The binder covered a patch of β-strands and flanking loops on an RNA 2',3'-cyclic phosphodiesterase from Sphingomonadales, a surface rich in arginine and interspersed with aromatic and small polar side chains. The starting design was a helical minibinder of 63 residues that faced the target with its second and third helices. Nothing was measured in the laboratory: the structures were predicted, and each effect was judged from a computed interface score.

Target sequence: MHRLFVAVPPPPHVRDALLAAMGGVAGARWQRDDQLHSTLRFIGEVDRHAGQDIAAALGGVHHPGFDATLSAPGVFDKRGRIDTLWIGVAPYPPIAALHHKVDAALRRAGVPPDTRAYHPHITIARFGREQVGAAGFVPAVPLTGIGFRVDHFALYESTLGHDGADYRIIERYSLD

Starting design: MSKFEKIVEDILEEAKDYDDALRQFRFYWDEAYYYGYYGETDDELEKLYDEFEEKLEEFKKKR

Structure prediction before any mutation:
């Protein structure tokens, strides 16, 4: 079984800025350089044959390259417990359109639909449920408005490593 | 039994110690919670997290 997801890998200058912004939040488990990504679509566990069908289906996605910027930080929480600190990716329309095309390709390849709303972001920290009210994160360096070109997306494999999730790019797909 | 509930039971049976169990649980939690991958409702997921934390405390006492 292979655990797969589709994401935009941020370029080196974006990763460097995100890493430099980390710190100053008690209880944060900060992401490593090789963990930074903006998810387009989670897939889950598939066998090798389904993984090959998925990789082929993603090759049929056609979308123009576009410019994106880092936007405001945010959190995902439940019942007042913050579990994820992230940096937004803007503007929404071009990356959301890419997300929908990826979702459509994956559904044609037999991946179940994802019913949750799409919020483009890059996770920078995770938390245990013991931390409440870690809101008010101020990046150590300014992040808002840092721009980058989205010129490809990738199919990733996720495996459990010694220090959390290890991600490996299986295939890259150029945008037009 | 839900797919995520089965995963949690397997972690608790197979993990070497507290830290290993927690590391494995965190690896699956994002798919269950953020992506809705395993199909549980939010209420079901919160209940499973609470059960995991209770079992994890018992696990820690048995190390």
């Amino acid at each position: 079984m292979h655990r797969l997801f589709v994401a935009v890998p941020p370029p080196p200058h974006v990763r460097d800025a995100l890493l430099a912004a980390m710190g100053g939040v008690a209880g944060a488990r900060w992401q490593r350089d090789d963990q930074l990504h903006s998810t387009l679509r989670f897939i889950g566990e598939v066998d090798r044959h389904a993984g090959q069908d998925i990789a082929a289906a993603l090759g049929g996605v056609h979308h123009p390259g576009f410019d994106a910027t880092l936007s405001a930080p945010g959190v995902f929480d439940k019942r007042g417990r913050i579990d994820t600190l992230w940096i937004g990716v803007a503007p929404y329309p071009p990356i959301a359109a890419l997300h929908h095309k990826v979702d459509a390709a994956l559904r044609r390849a037999g991946v179940p639909p994802d019913t949750r709303a799409y919020h483009p972001h890059i996770t920078i920290a995770r938390f245990g449920r013991e931390q409440v009210g870690a809101a008010g994160f101020v990046p150590a360096v300014p992040l808002t408005g840092i721009g980058f070109r989205v010129d490809h997306f990738a199919l990733y494999e996720s495996t459990l490593g010694h220090d959390g999730a290890d991600y490996r790019i299986i295939e890259r797909y150029s945008l037009d | 039994m839900s797919k995520f509930e089965k995963i949690v039971e397997d972690i608790l049976e197979e993990a070497k110690d507290y830290d290993d169990a927690l590391r494995q649980f965190r690896f699956y939690w994002d798919e269950a919670y953020y992506y809705g991958y395993y199909g549980e409702t939010d209420d079901e997921l919160e209940k499973l997290y609470d059960e995991f934390e209770e079992k994890l405390e018992e696990f820690k006492k048995k190390r």

Each variant was made from, and compared with, the best design up to that point, called the working design. All edited positions belong to the binder.

The first variant carried E31N/Y34E in helix 2. E31 had formed a salt bridge with target R3 and rested on target F42, while Y34 lay against target F76 and hydrogen-bonded to H121. The variant ranked better and became the working design. N31 gave up the salt bridge, although binder Y38 now hydrogen-bonded to R3. E34 retained the tyrosine's contacts and added a salt bridge with target R126, suggesting that a carboxylate suited this basic site.

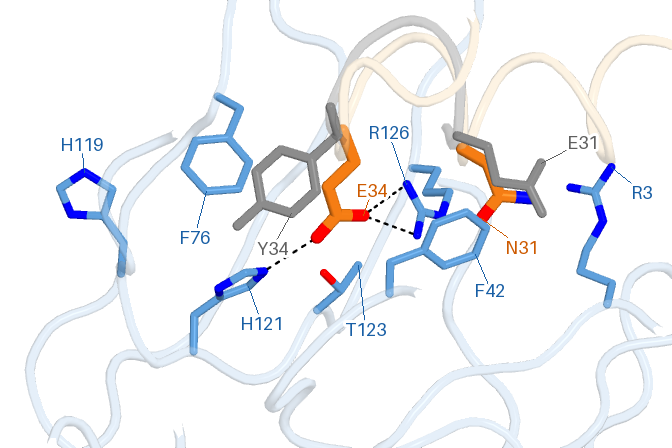
Y34E and E31N near target R3, F42, F76, H121 and R126, with old side chains in gray, new ones in orange and target residues in blue. Here and below, any dashes link polar atoms that lie close in one sampled model; some don't hold up in repeat predictions, and the text doesn't count them.

E34S/D42N/E53R altered three acidic residues: E34, paired with target R126; D42, paired with target K78; and E53, near the like-charged target E130. Predicted affinity fell sharply, and the binder could not be placed with confidence. Removing so much negative charge opposite a basic surface was a plausible cause.

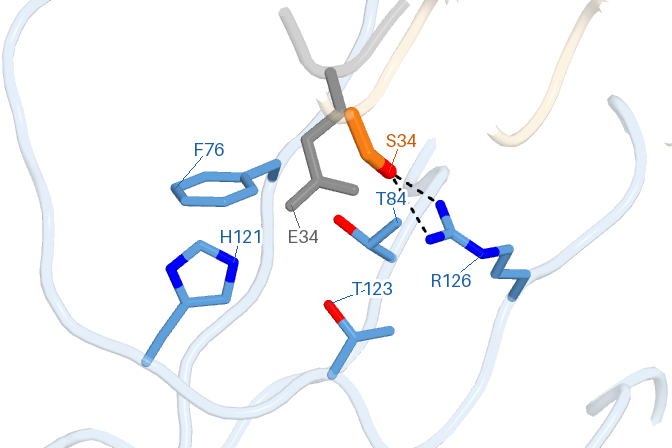
E34S beside target F76, H121, T123 and R126.

E34Q/D43E neutralized the partner of target R126 and lengthened D43, which formed a salt bridge with target R79. This variant was inferior by the score and had no reliable pose. Since glutamine has nearly the shape of glutamate, charge probably mattered at position 34, although D43E may have contributed.

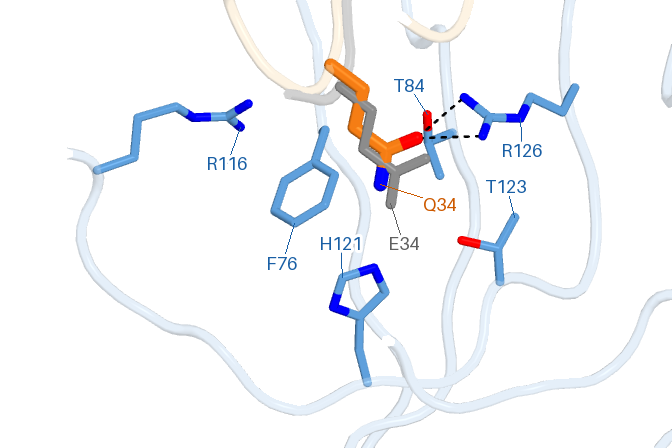
E34Q beside target F76, R116, H121 and R126.

In R26N/Y33F, the original R26 sat against target R29, a like charge, and Y33 hydrogen-bonded to the target backbone from F76 to K78. The pair was predicted to improve binding and was carried forward. N26 still touched target R29, which gained a salt bridge with binder D30, and F33 stayed against target F76, D77, K78 and D83 without the hydrogen bonds. Relief of charge repulsion likely helped, and the ring appeared sufficient at position 33.

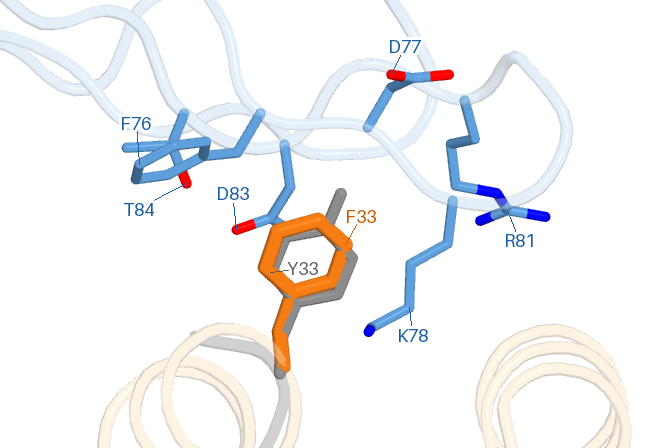
Y33F beside target F76, D77, K78 and D83.

Y35I/Y49S replaced two tyrosines. Y35 had contacted target F42 and hydrogen-bonded to T39, and Y49, in helix 3, had bonded to the backbone of target R129. The variant ranked far worse, with no dependable placement. Presumably the shorter side chains could not supply the rings' contact area or the reach of their hydroxyls.

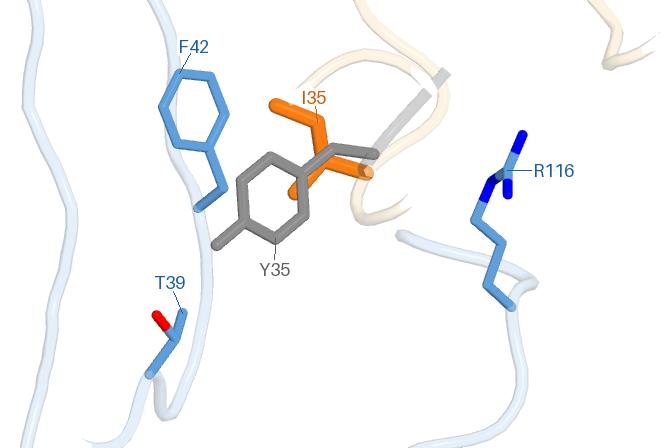
Y35I beside target T39, F42 and R116.

D42W/E53V changed two helix 3 residues that then formed salt bridges with target K78 and R129, respectively. Predicted affinity dropped steeply. W42 spread across target K78, R79 and R81, whereas V53 made no lasting contact and binder L45 lost touch with K78. The added bulk apparently did not compensate for two lost ion pairs.

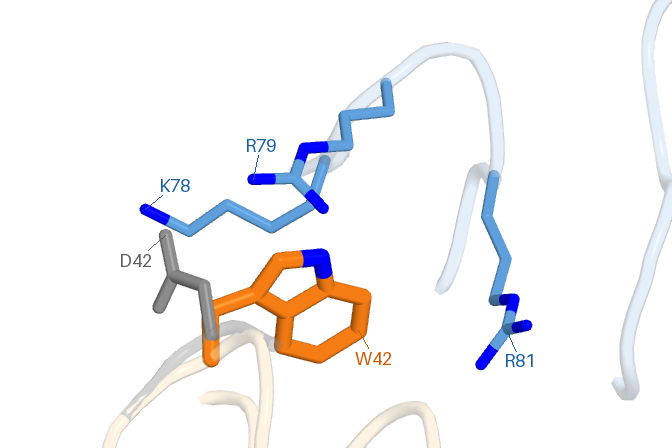
D42W beside target K78, R79 and R81.

The next variant was W29Y/E40L/E46S. W29 had hydrogen-bonded to target D83, E46 had paired with target R81, and the loop residue E40 had no consistent partner. It was superior by the score, and all three edits were kept. Y29 leaned on D83, S46 only grazed R81 and L40 stayed clear of the target. Binder F33 gained a backbone hydrogen bond with target K78, but other interactions were lost, and the contacts did not readily explain the gain.

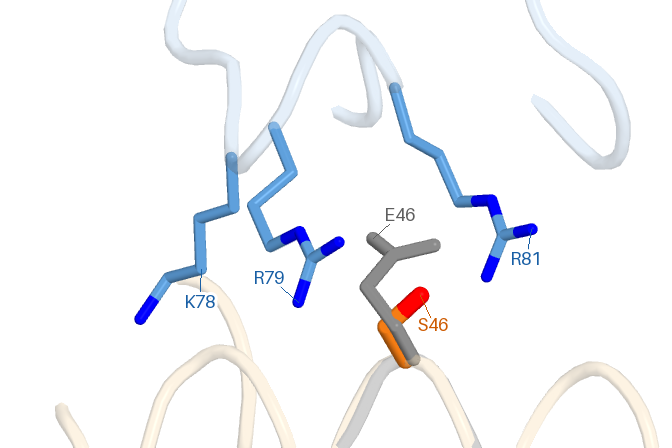
E46S beside target K78, R79 and R81.

Y37F/Y49E edited two tyrosines that hydrogen-bonded to the target backbone: Y37, in a loop over target F42 and G44, at E45, and Y49 at R129. The edits were predicted to impair binding severely. F37 stayed on its patch without the hydrogen bond. E49 formed salt bridges with target R81 and R129, while binder D50 switched from R81 to R129. The backbone bonds may have been worth more than another acid sharing the same arginines.

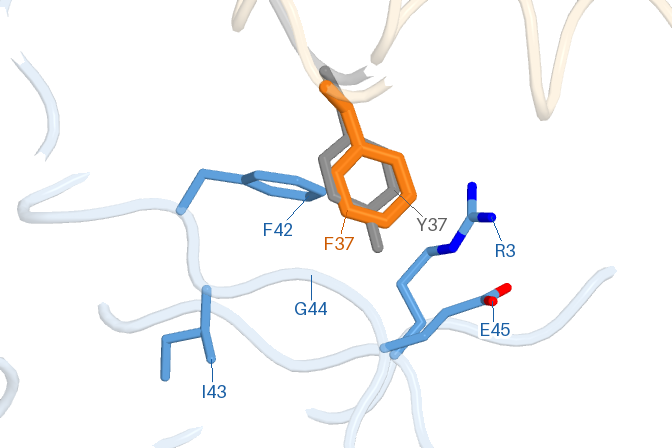
Y37F beside target R3, F42, G44 and E45.

Before F27Y/S46N, F27 lay among target R3, S158, T159, L160 and A165, and S46 was at the edge of contact with target R81. Predicted affinity rose, making this the working design. Y27 preserved the ring's contacts and added hydrogen bonds to S158 and the T159 backbone. N46 lay against R81 and bonded to the backbone of target K78. Both edits plausibly helped by reaching available polar groups.

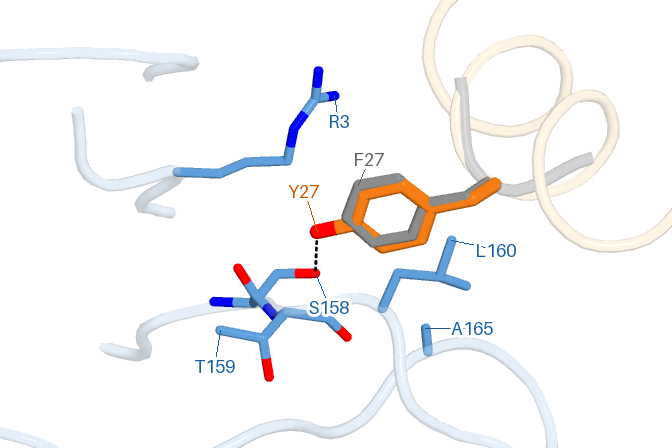
F27Y beside target R3, S158, T159, L160 and A165.

N26R/D42P restored the arginine where N26 touched target R29, and replaced the aspartate that contacted target K78 and R79. The result was far inferior by the score. R26 again faced a like charge, and P42 had no persistent target contact. Renewed repulsion and the missing K78 salt bridge were both likely costs.

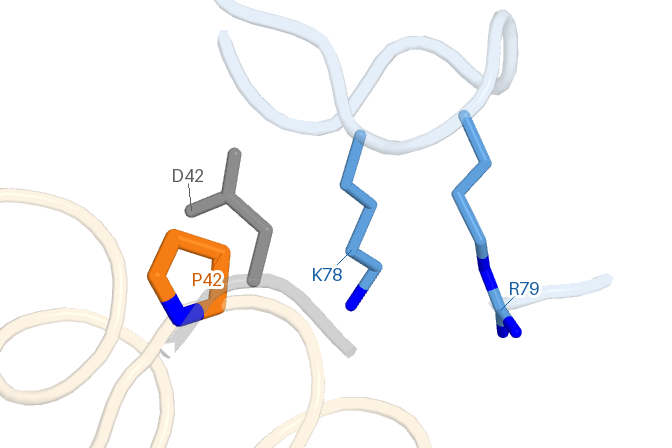
D42P beside target K78 and R79.

E34Y/Y37W enlarged two side chains. By now E34 hydrogen-bonded to target H121 and T123 as well as pairing with R126, and Y37 still bonded to the backbone of target E45. The variant ranked much worse and lacked a confident pose. Tyrosine at 34 had been accommodated in the starting design, so the loss may have reflected the missing charge together with a poorly fitting tryptophan.

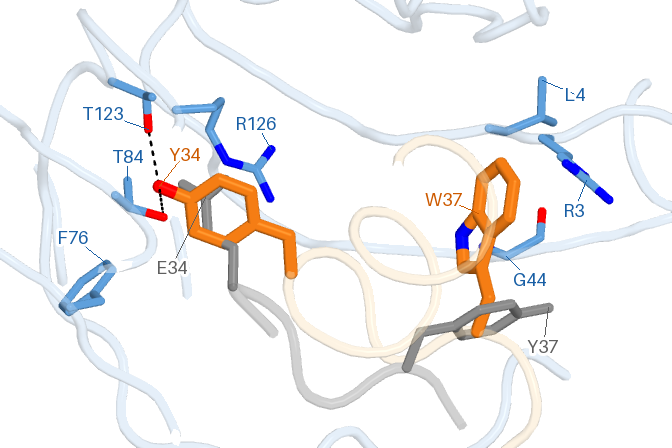
E34Y and Y37W near target R3, G44, F76, T123 and R126.

Y27I/Y37N removed the aromatic rings lying against target S158 to L160 and against target F42 and G44. Predicted affinity fell a long way, and no trustworthy complex emerged. Neither replacement was likely to reproduce a flat ring with a hydrogen-bonding tip.

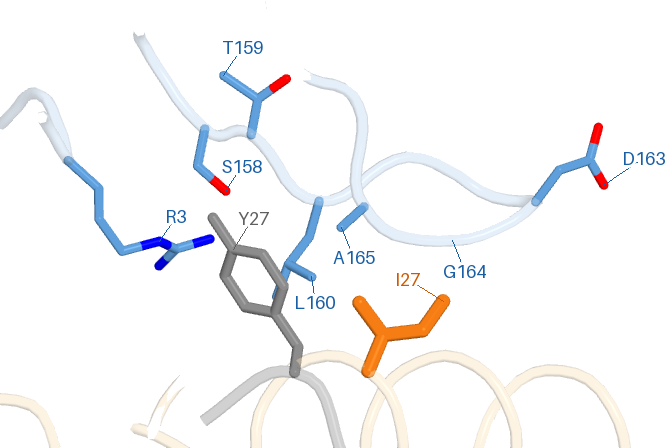
Y27I beside target R3, S158, T159, L160 and A165.

Y27F/F33Y reversed two earlier edits, at Y27, bonded to target S158 and T159, and at F33, nestled among target F76, K78, R81, I82 and D83. The swap was predicted to impair binding greatly. F27 kept its neighbors but lost its hydrogen bonds. Y33 bonded to the K78 backbone yet touched only K78 and D83, and binder E34 lost target F76 and T123. With the earlier results, this suggested that a hydroxyl was useful at 27 and unhelpful at 33, though neither was tested alone.

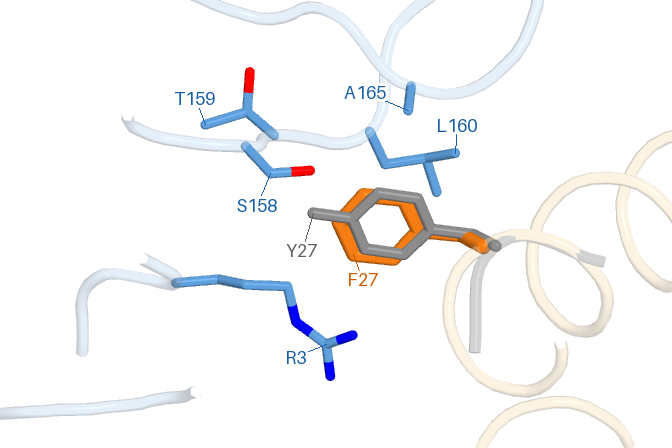
Y27F beside target R3, S158, T159, L160 and A165.

Y27K/Y28F changed adjacent tyrosines that both touched target R3, with Y27 also bonded to target S158 and T159. By the score it was greatly inferior, and its position on the target was uncertain. Lysine removed a well-seated ring and probably brought positive charge near R3.

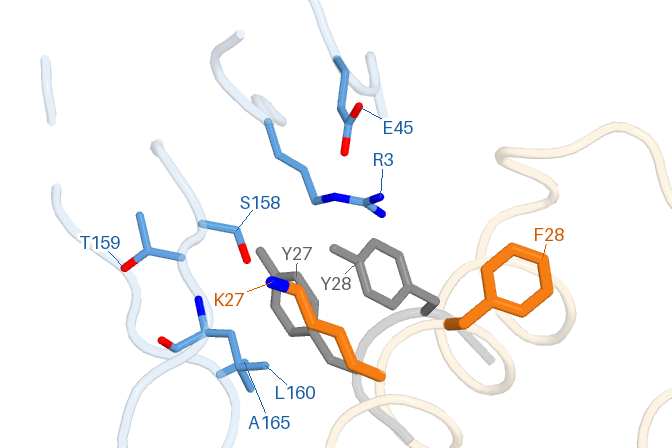
Y27K and Y28F, laid onto the earlier design's pose, near target R3, E45, S158 and L160.

E34A/Y35N shortened the residues that engaged target H121, T123 and R126 on one side and target T39 and F42 on the other. It ranked far below the working design, without a convincing pose. The smaller side chains probably left the center of the interface underfilled and its polar groups unpartnered.

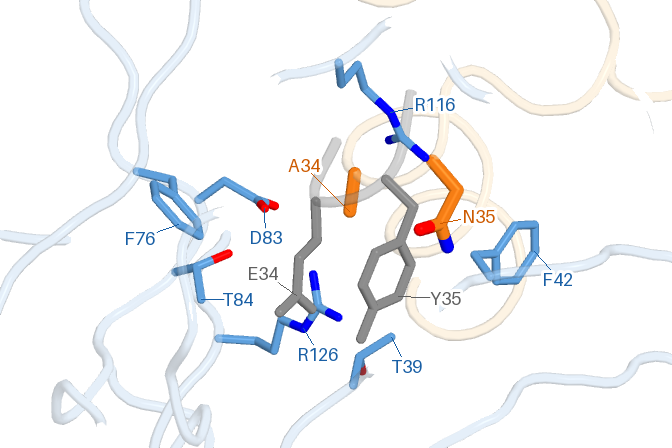
E34A and Y35N near target T39, F42, F76 and R126.

In N26R/Y28L/Y35F, the outgoing residues had touched target R29, R3, and T39 and F42, respectively. Predicted affinity declined heavily. R26 was back beside a like charge, L28 left R3, and F35 kept F42 but lost T39. Binder Y27 and N31 each lost a hydrogen bond too, so the penalty may have been spread over several sites.

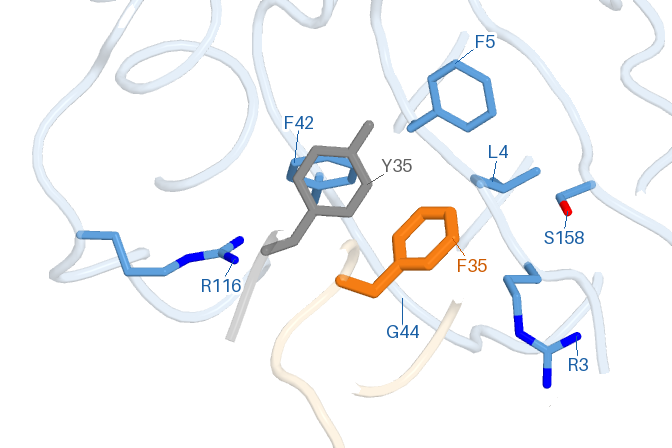
Y35F near target R3, F42, G44 and R116.

L45G/Y49F edited helix 3, where L45 rested on target K78 and Y49 touched target R81 and G128 and bonded to the R129 backbone. The variant ranked much worse. G45 made no stable contact, and F49 remained by G128 and R129 but lost R81 and the hydrogen bond. Those losses, perhaps with glycine loosening the helix, seemed to outweigh new hydrogen bonds from helix 2.

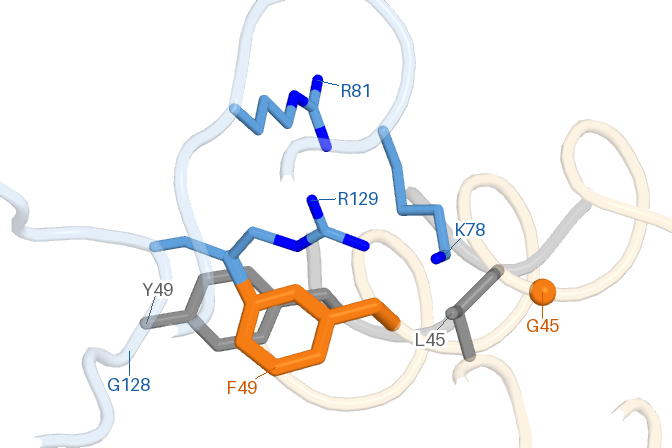
Y49F and L45G near target K78, R81, G128 and R129.

Q24I/E34L put hydrophobic side chains in place of Q24, which lay on target L160, and E34, the partner of target H121, T123 and R126. A large loss of binding was predicted, and the pose was unresolved. Leucine could satisfy none of these polar partners, making it the likelier cause.

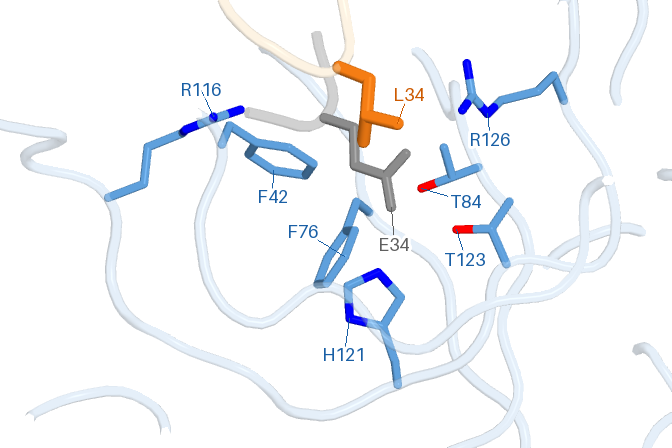
E34L beside target F76, H121, T123 and R126.

R23M/Y37R replaced R23, which touched target L160 and H162 and bonded to the G161 backbone, and Y37, which covered target F42 and G44. The variant was far inferior by the score and yielded no credible placement. Methionine could not donate the arginine's hydrogen bond, and R37 may have been repelled by nearby target R3.

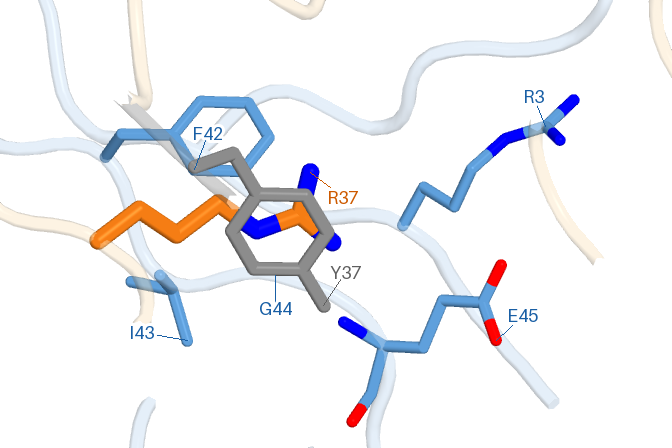
Y37R beside target R3, F42, G44 and E45.

The best design overall was the one obtained with F27Y/S46N. It differed from the start by R26N/F27Y/W29Y/E31N/Y33F/Y34E/E40L/E46N, ranked far better, and had a confidently predicted interface.

Final design: MSKFEKIVEDILEEAKDYDDALRQFNYYYDNAFEYGYYGLTDDELNKLYDEFEEKLEEFKKKR

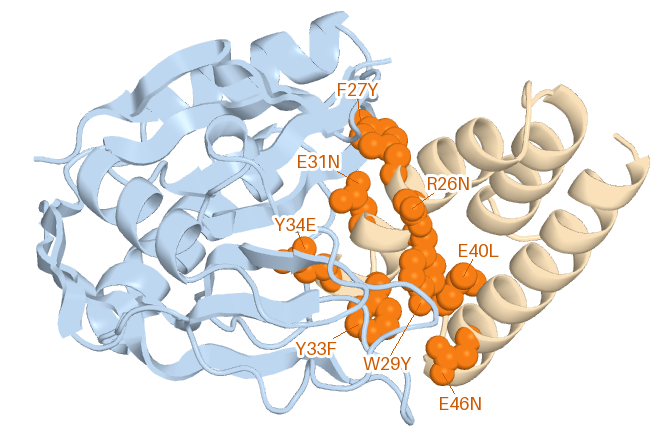
The final complex, with the target in pale blue, the binder in pale orange and side chains that differ from the start as orange spheres.

Edits were always made in combination, so preferences at single positions remained inferences. The predictions favored a helix 2 with glutamate at 34 for target H121, T123 and R126, tyrosine at 27 for target S158 and T159, and phenylalanine at 33 beside target F76 and I82. They also favored tyrosines at binder positions 35, 37 and 49, offering both a ring and a hydrogen bond near target T39, E45 and R129, respectively. Along helix 3, the preferred design set acids at 42, 43, 50 and 53 against target K78, R79, R81 and R129, with asparagine at 46 reaching the K78 backbone. The predictions argued against arginine at 26 opposite target R29, an uncharged residue at 34, loss of the aspartate at 42, and replacement of the hydrogen-bonding tyrosines, even by phenylalanine. Negative charge was favored selectively: the best design did without the original glutamates at 31 and 46, and the variant that added one at 49 ranked far worse.